Substitutions in an antibody Fv directed at an Algoriphagus receiver domain protein

The target is a putative response regulator receiver domain protein from Algoriphagus.

Target sequence: MAVGSNLKVVSIDDDRIQHILVKKRMQMVDPTIETISFDEPQNALEWLAENKAHLILMDLNFPELSGWELLLEIQKITETPLVILTGNISPFELQKKEEYPQVIRLLEKPISASHIEEIISQIVT

Starting Fv, with heavy and light chains each numbered sequentially: VH: QVQLVQSGAEVKKPGASVKVSCKASGYTFIFHRMHWVRQAPGQGLEWMGYISPYYDYPKYNEKFKGKATMTSDTSASTAYMELSSLRSDDTAVYYCARDLFGGTSFAYWGQGTTVTVSS VL: DIVMTQSPSTLSASVGDRVTITCKASQSIVKFLAWYQQKPGKAPKLLISDATTLQSGVPSRFSGSGSGTEFTLTISSLQPDDFATYFCQQNTNDPYTFGQGTKLEIK

Co-folded model of the target and the binder:
Amino acid sequence: MAVGSNLKVVSIDDDRIQHILVKKRMQMVDPTIETISFDEPQNALEWLAENKAHLILMDLNFPELSGWELLLEIQKITETPLVILTGNISPFELQKKEEYPQVIRLLEKPISASHIEEIISQIVT
Amino acid sequence: QVQLVQSGAEVKKPGASVKVSCKASGYTFIFHRMHWVRQAPGQGLEWMGYISPYYDYPKYNEKFKGKATMTSDTSASTAYMELSSLRSDDTAVYYCARDLFGGTSFAYWGQGTTVTVSS
Amino acid sequence: DIVMTQSPSTLSASVGDRVTITCKASQSIVKFLAWYQQKPGKAPKLLISDATTLQSGVPSRFSGSGSGTEFTLTISSLQPDDFATYFCQQNTNDPYTFGQGTKLEIK
């Protein structure tokens, strides 16, 4: 895998354990990746308004709103490619993903190193 | 510079209610949850819940559901917590607190509001 | 609810001493633990986040360690300003529970 990509990855999920898994697996793939974790969606919106990321990983479930609503807010701020991570992938979610070109993948938690490698290859090519 | 300034001390009788305010400055109010933490006399700290001003969404520690109501006024950058049906064991110092970026570690605290419930 | 248990409840020490305070969680909280200092009549002050991350403006004599279920706050050389009550807090899951506190007193 490419070493020294210096990618910035934003991870939005209210489950703080998922952020640890994401960070560890990103570092396994490329130790130069900076993972910036947000357990509050509004904090992520503030950061994305002032900073650029190369990839966004986003959960669908938050206490305050659905992830689909959050996705619409993100689209107003940035075109950064987005991966949805969810506990289950239903036919509804598969169909709804097609409405959002910014969403490049819909994956089950936890994200694997092999999926990270595929995604990074896609965004750096 | 983040600053949280709370309303003054209150003395109430059992059965009354009280509304504590927390005025925030030095950051964009809507982008951060405002938490409430209580400390009974000589006791430790208890997390009570939060308000998300961006979404106007409160989340409560189950222990305080029905006792506390958390709201905010975004135009005034102020969070509120109302305590209803006060009892003597509601006597405590009540703090508002804001988390550090990316976690629920409370980096910023109000000065505290003492609520005393006595007959 | 994750129960946080601190030990000792009271600690007597002299200026210059190395002191340690232990915090145990009833289940793994990975590294999601904060340490606070509180002086009488004042709000708590955040010292350490994520078990080991020293907050800006906190003296370097404070350090945190541990992961999983057992965590330690260490003051390498106690100063007069350090006599206070110390609390740990888990922030893995709500309710975000605190330890019962450790009162650090002058010997």
């Amino acid at each position: 895998m490419a070493v020294g990509s210096n990618l910035k990855v934003v991870s939005i999920d209210d489950d703080r354990i998922q952020h640890i898994l994401v960070k560890k697996r990103m570092q396994m793939v490329d130790p130069t990746i900076e993972t910036i974790s947000f357990d509050e969606p509004q904090n992520a919106l503030e950061w994305l308004a002032e900073n650029k990321a190369h990839l966004i990983l986003m959960d669908l479930n938050f206490p305050e709103l659905s992830g689909w609503e959050l996705l619409l807010e993100i689209q107003k701020i940035t075109e950064t490619p987005l991966v949805i991570l969810t506990g289950n992938i239903s036919p509804f979610e598969l169909q709804k993903k097609e409405e959002y070109p910014q969403v490049i993948r819909l994956l089950e938690k936890p994200i694997s190193a092999s999926h990270i490698e595929e995604i990074i290859s896609q965004i750096v090519t | 510079q983040v600053q949280l300034v709370q309303s003054g001390a209150e003395v109430k009788k059992p059965g009354a209610s009280v509304k504590v305010s927390c005025k925030a400055s030095g950051y964009t109010f809507i982008f951060h949850r405002m938490h409430w933490v209580r400390q009974a006399p000589g006791q430790g700290l208890e997390w009570m819940g939060y308000i998300s001003p961006y979404y106007d969404y409160p989340k409560y520690n189950e222990k305080f559901k029905g006792k506390a109501t958390m709201t905010s006024d975004t135009s005034a950058s102020t969070a509120y917590m109302e305590l209803s049906s006060l009892r003597s064991d509601d006597t405590a110092v009540y703090y508002c607190a804001r988390d550090l970026f990316g976690g629920t570690s409370f980096a910023y605290w109000g000065q505290g509001t003492t609520v005393t419930v006595s007959s | 609810d994750i129960v946080m248990t601190q030990s000792p409840s009271t600690l007597s020490a002299s200026v210059g001493d190395r002191v340690t305070i232990t915090c145990k969680a009833s289940q793994s909280i990975v590294k999601f633990l904060a340490w606070y200092q509180q002086k009488p009549g004042k709000a708590p002050k955040l010292l350490i986040s994520d078990a080991t991350t020293l907050q800006s403006g906190v003296p370097s004599r404070f350090s945190g360690s541990g992961s999983g279920t057992e965590f330690t706050l260490t003051i390498s050389s106690l100063q007069p300003d350090d006599f206070a009550t110390y609390f740990c807090q888990q922030n893995t899951n709500d309710p975000y529970t605190f330890g019962q506190g450790t009162k650090l007193e002058i010997k």

All structures, and all effects of substitutions on binding, are computed rather than measured.

When light N91W is introduced into the starting Fv, which is the initial template, predicted affinity falls sharply. Light N91, in CDR-L3, hydrogen bonds to target R16 through both side-chain and backbone interactions. The mutant cannot be placed reliably on the target, so its contacts are unknown. Tryptophan lacks the asparagine amide and may be too large for this polar site. The template is unchanged.

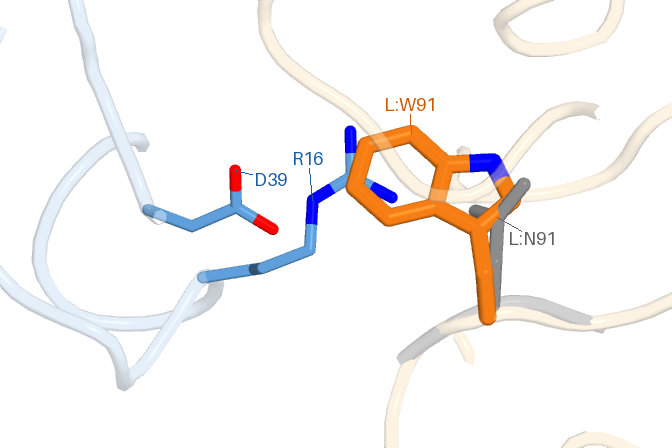
Light N91W is overlaid on the template's pose near target R16 and D39, with the old side chain in gray, the new one in orange and target residues in blue. In every panel, a dashed line is a polar contact in that particular model; the text counts only contacts that most of the models share.

The light T92L mutant's predicted affinity rises above that of the template. Both threonine and leucine at this CDR-L3 position lie against I17, in a target helix. The partner stays the same, but the longer, wholly nonpolar leucine plausibly covers it better. This mutant becomes the template.

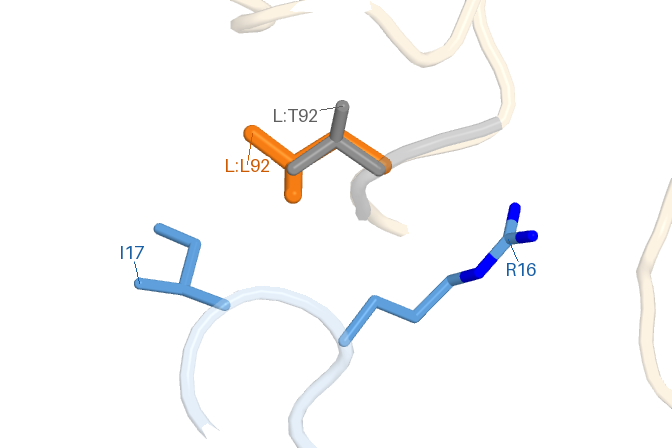
Light T92L is shown with target R16 and I17.

Consider heavy F101S, in CDR-H3. Relative to the template, computed affinity is raised. The phenylalanine rests against target F38, whereas the serine only grazes target N43. Losing an aromatic contact does not itself explain a gain; one possibility is that accommodating the ring costs more than the contact returns. The substitution is carried forward with light T92L.

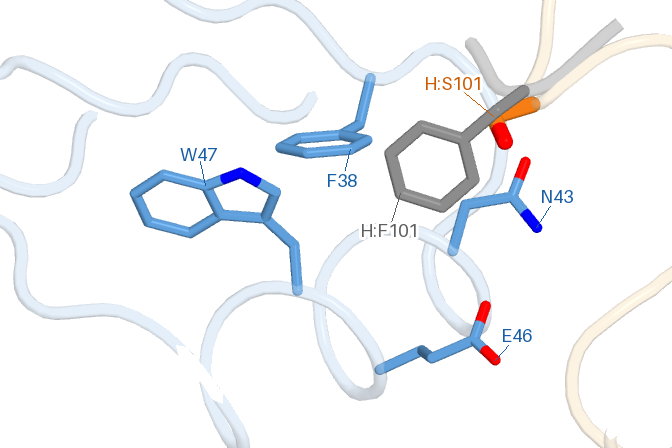
Heavy F101S is shown among target F38, N43, E46 and W47.

Within CDR-H2, the heavy Y55F substitution increases modelled affinity. The tyrosine contacts target Q42, E64 and L65, and the phenylalanine keeps these partners while also reaching target P41. Removing the hydroxyl may let the ring settle more closely against the nonpolar proline and leucine. Heavy Y55F joins the template.

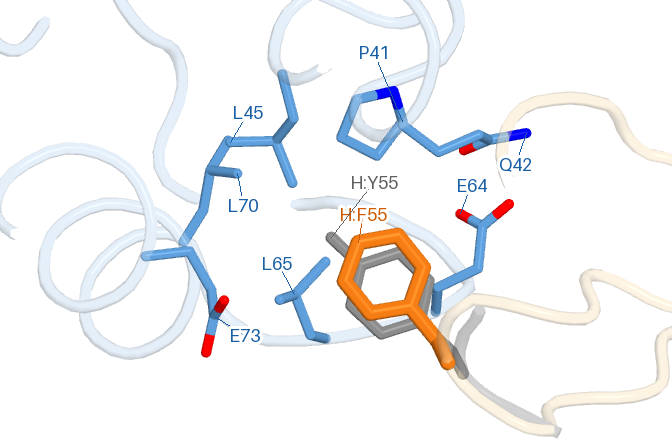
Heavy Y55F is shown with surrounding target residues, including P41, Q42, E64 and L65.

For heavy K59I, the prediction is much poorer binding. Heavy K59, in CDR-H2, makes only marginal contact with target P63, yet the mutant has no dependable binding orientation. So slight a contact does not account for the loss. The lysine's charge may be useful near this acidic part of the target, and the template retains it.

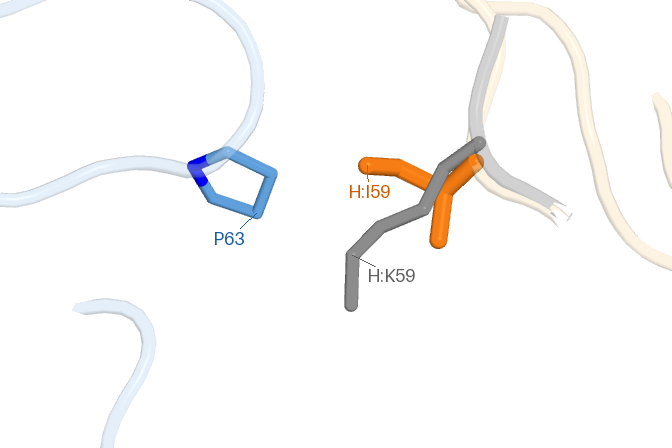
Heavy K59I is superimposed on the template's pose beside target P63.

When heavy R33Y is placed in CDR-H1, predicted affinity drops steeply. The arginine lies against target E40 and forms a salt bridge with target E64. The tyrosine still meets target E40 and adds target Q42, but it offers target E64 only a hydrogen bond, and heavy S52 loses its contact with that glutamate. A neutral ring appears to be a poor replacement for a positive charge between these acidic loop residues. The arginine stays.

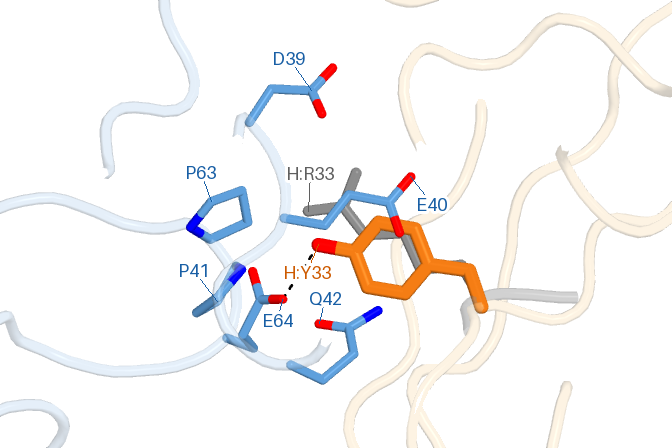
Heavy R33Y is shown with nearby target residues, including E40, Q42 and E64.

The heavy F31N mutant's computed affinity sinks far below that of the template. Heavy F31, in CDR-H1, makes a backbone hydrogen bond to target N43 and sets its ring against L45 and E46 on the same target helix. With asparagine, no reliable complex emerges. Because asparagine could supply the same backbone bond, the missing hydrophobic ring is the likelier cause. The mutant is set aside.

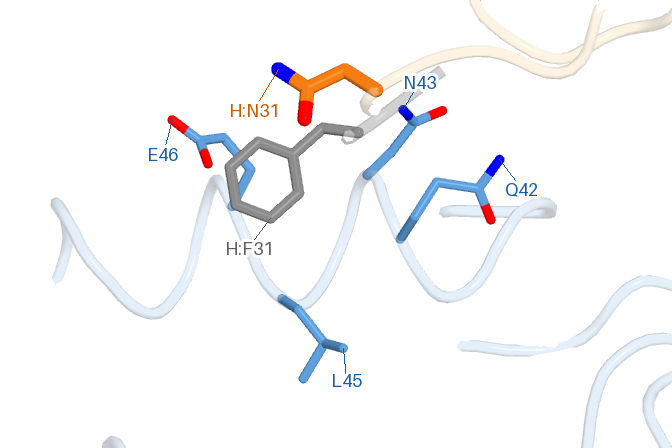
Heavy F31N is shown alongside target Q42, N43, L45 and E46.

With heavy Y54M, in CDR-H2, predicted affinity is neither clearly raised nor lowered. The tyrosine touches target Q42 and L45 and hydrogen bonds to target E73; methionine keeps only the Q42 contact. Nearby, heavy S52 gains a hydrogen bond to target Q42, while heavy F55 loses contact with target P41 and heavy Y57 loses its hydrogen bond to the target P63 backbone. The new bond may partly offset these losses, and the bond to target E73 seems dispensable. The template keeps tyrosine.

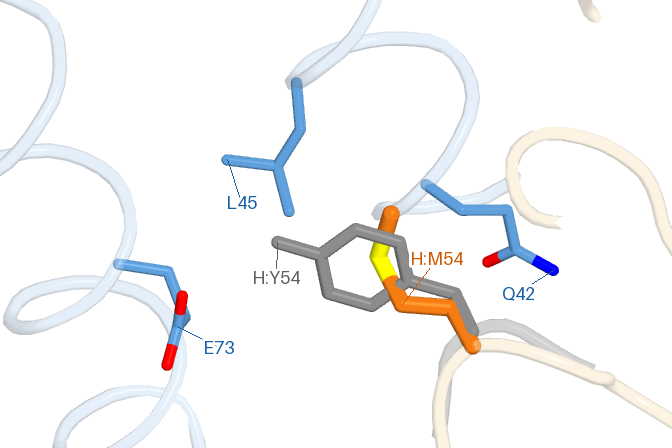
Heavy Y54M is shown with target Q42, L45 and E73.

Within CDR-H3, the heavy D99A substitution leaves modelled affinity essentially unaltered. The aspartate sits close to the similarly charged target E40, whereas alanine makes no persistent target contact. Hydrogen bonds appear from heavy H32 to target N43, from the heavy R33 backbone to target E40, and from heavy S52 to target Q42, but the heavy G103 backbone loses its bond to target R16. Any benefit from relieving the repulsion may be cancelled by a shift in the loop. The substitution is not adopted.

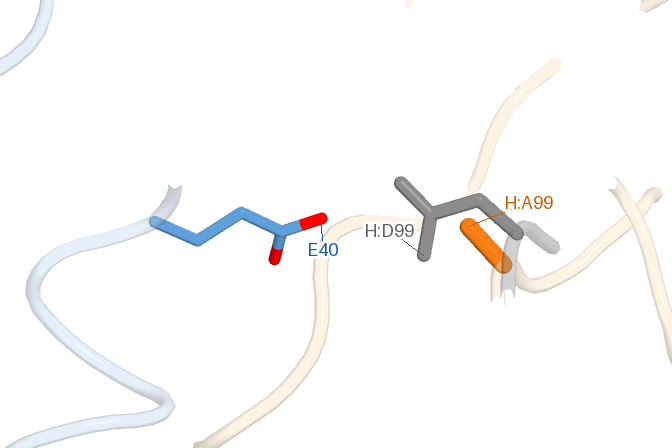
Heavy D99A is shown next to target E40.

For heavy S52Y, the computed outcome is far weaker binding. The small serine in CDR-H2 fits against target E64, and the tyrosine mutant yields no trustworthy bound structure. A large ring probably cannot be accommodated so close to the target loop. Serine remains in the template.

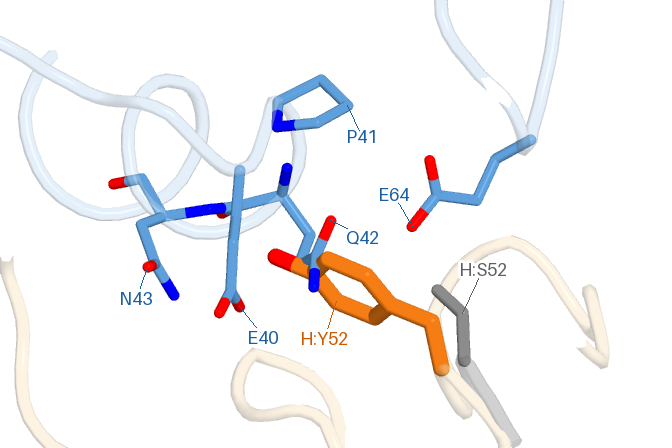
Heavy S52Y is laid onto the template's pose near target E40, P41, Q42, N43 and E64.

When heavy S52N is made at the same position, predicted affinity falls. Asparagine preserves the serine's contact with target E64 and adds hydrogen bonds to target Q42 and E64, and heavy Y50 also bonds to that glutamate. However, heavy F31 parts from target L45, and heavy G102 and G103 lose their backbone bonds to target N43 and R16, respectively. Together with the tyrosine result, this suggests that even modest added bulk here disturbs the wider interface. The template stands.

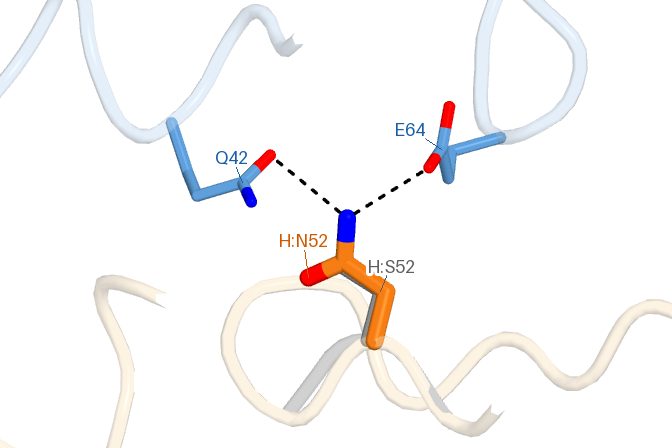
Heavy S52N is shown with target Q42 and E64.

The heavy S101W mutant's affinity is expected to sink below that of the template. Where serine only brushes target N43, tryptophan lies against target F38, N43 and E46. As with the original phenylalanine, an aromatic side chain makes more contact yet fares worse, which supports the inference that bulk is costly at this point in CDR-H3. The mutant is not carried forward.

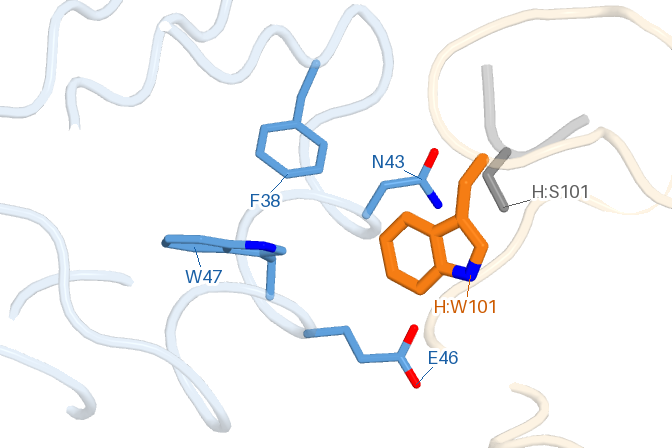
Heavy S101W is shown among target F38, N43, E46 and W47.

Consider heavy T28K, in CDR-H1. Relative to the template, computed affinity is about level. Threonine scarcely reaches target E46, while lysine forms a salt bridge with target E50. An ion pair at the edge of an interface competes with water, which may be why this one brings no clear gain. Threonine is retained.

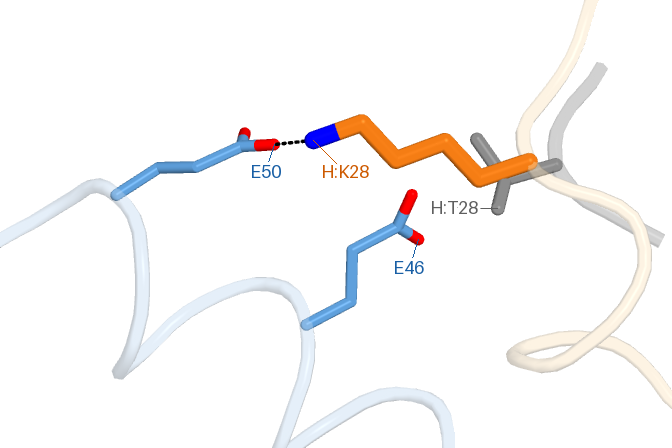
Heavy T28K is shown with target E46 and E50.

Within CDR-H1, the heavy F31T substitution greatly decreases predicted affinity. It removes the ring that lies on target L45 and E46, and the mutant's position on the target is uncertain. Threonine and asparagine are both smaller and more polar than phenylalanine, so their shared result points to a need for a large hydrophobic surface here. The template keeps phenylalanine.

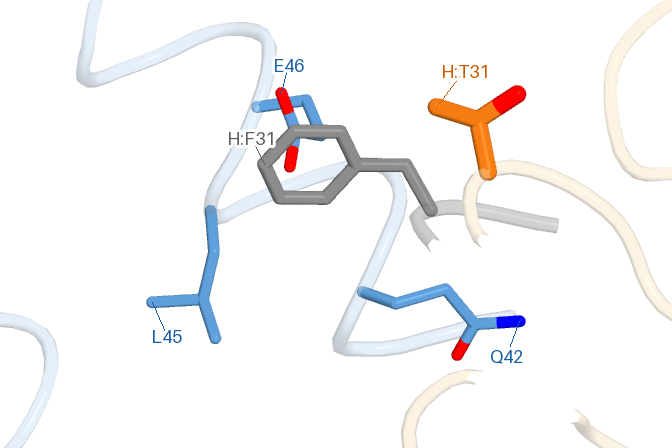
Heavy F31T is shown beside target Q42, L45 and E46.

For heavy S101A, the prediction is that binding is largely unaffected. Alanine, like serine, makes only glancing contact with target N43. The serine hydroxyl therefore seems unimportant, and small size best accounts for the advantage over phenylalanine and tryptophan. Serine stays in place.

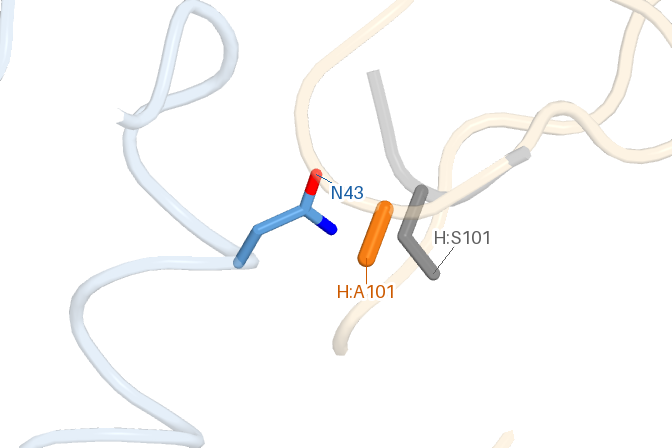
Heavy S101A is shown near target N43.

The best design overall combines heavy Y55F/F101S with light T92L. It is predicted to bind far better than the starting Fv, and its interface is modelled with confidence.

Final Fv: VH: QVQLVQSGAEVKKPGASVKVSCKASGYTFIFHRMHWVRQAPGQGLEWMGYISPYFDYPKYNEKFKGKATMTSDTSASTAYMELSSLRSDDTAVYYCARDLSGGTSFAYWGQGTTVTVSS VL: DIVMTQSPSTLSASVGDRVTITCKASQSIVKFLAWYQQKPGKAPKLLISDATTLQSGVPSRFSGSGSGTEFTLTISSLQPDDFATYFCQQNLNDPYTFGQGTKLEIK

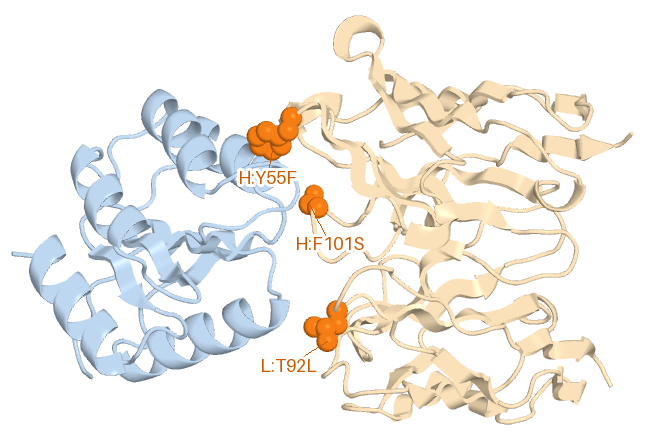
The whole final complex is shown with the target in pale blue, the Fv in pale orange and the side chains that differ from the start as orange spheres.

Against this target, the predictions favor a heavy chain that meets the acidic target residues E40 and E64 with arginine at heavy 33, and covers target L45 and E46 with a hydrophobic ring at heavy 31. Phenylalanine is preferred to tyrosine at heavy 55, against target P41 and L65. Small side chains suit heavy 52, where serine does best, and heavy 101, where serine or alanine serves. Lysine at heavy 59 is strongly preferred to isoleucine, although its contacts do not show why. On the light chain, the predictions favor asparagine at 91 to hydrogen bond with target R16, and leucine at 92 to cover target I17. Light V30, F32 and D50 and heavy Y57, G102 and G103 also contact the target, but their preferences are untested. Heavy 28, 54 and 99 each tolerate the substitution tried, without benefit. The predictions disfavor bulk at heavy 52, heavy 101 or light 91, small polar residues at heavy 31, and the neutral replacements tried at heavy 33 and 59. Added contacts alone are a poor guide to predicted affinity.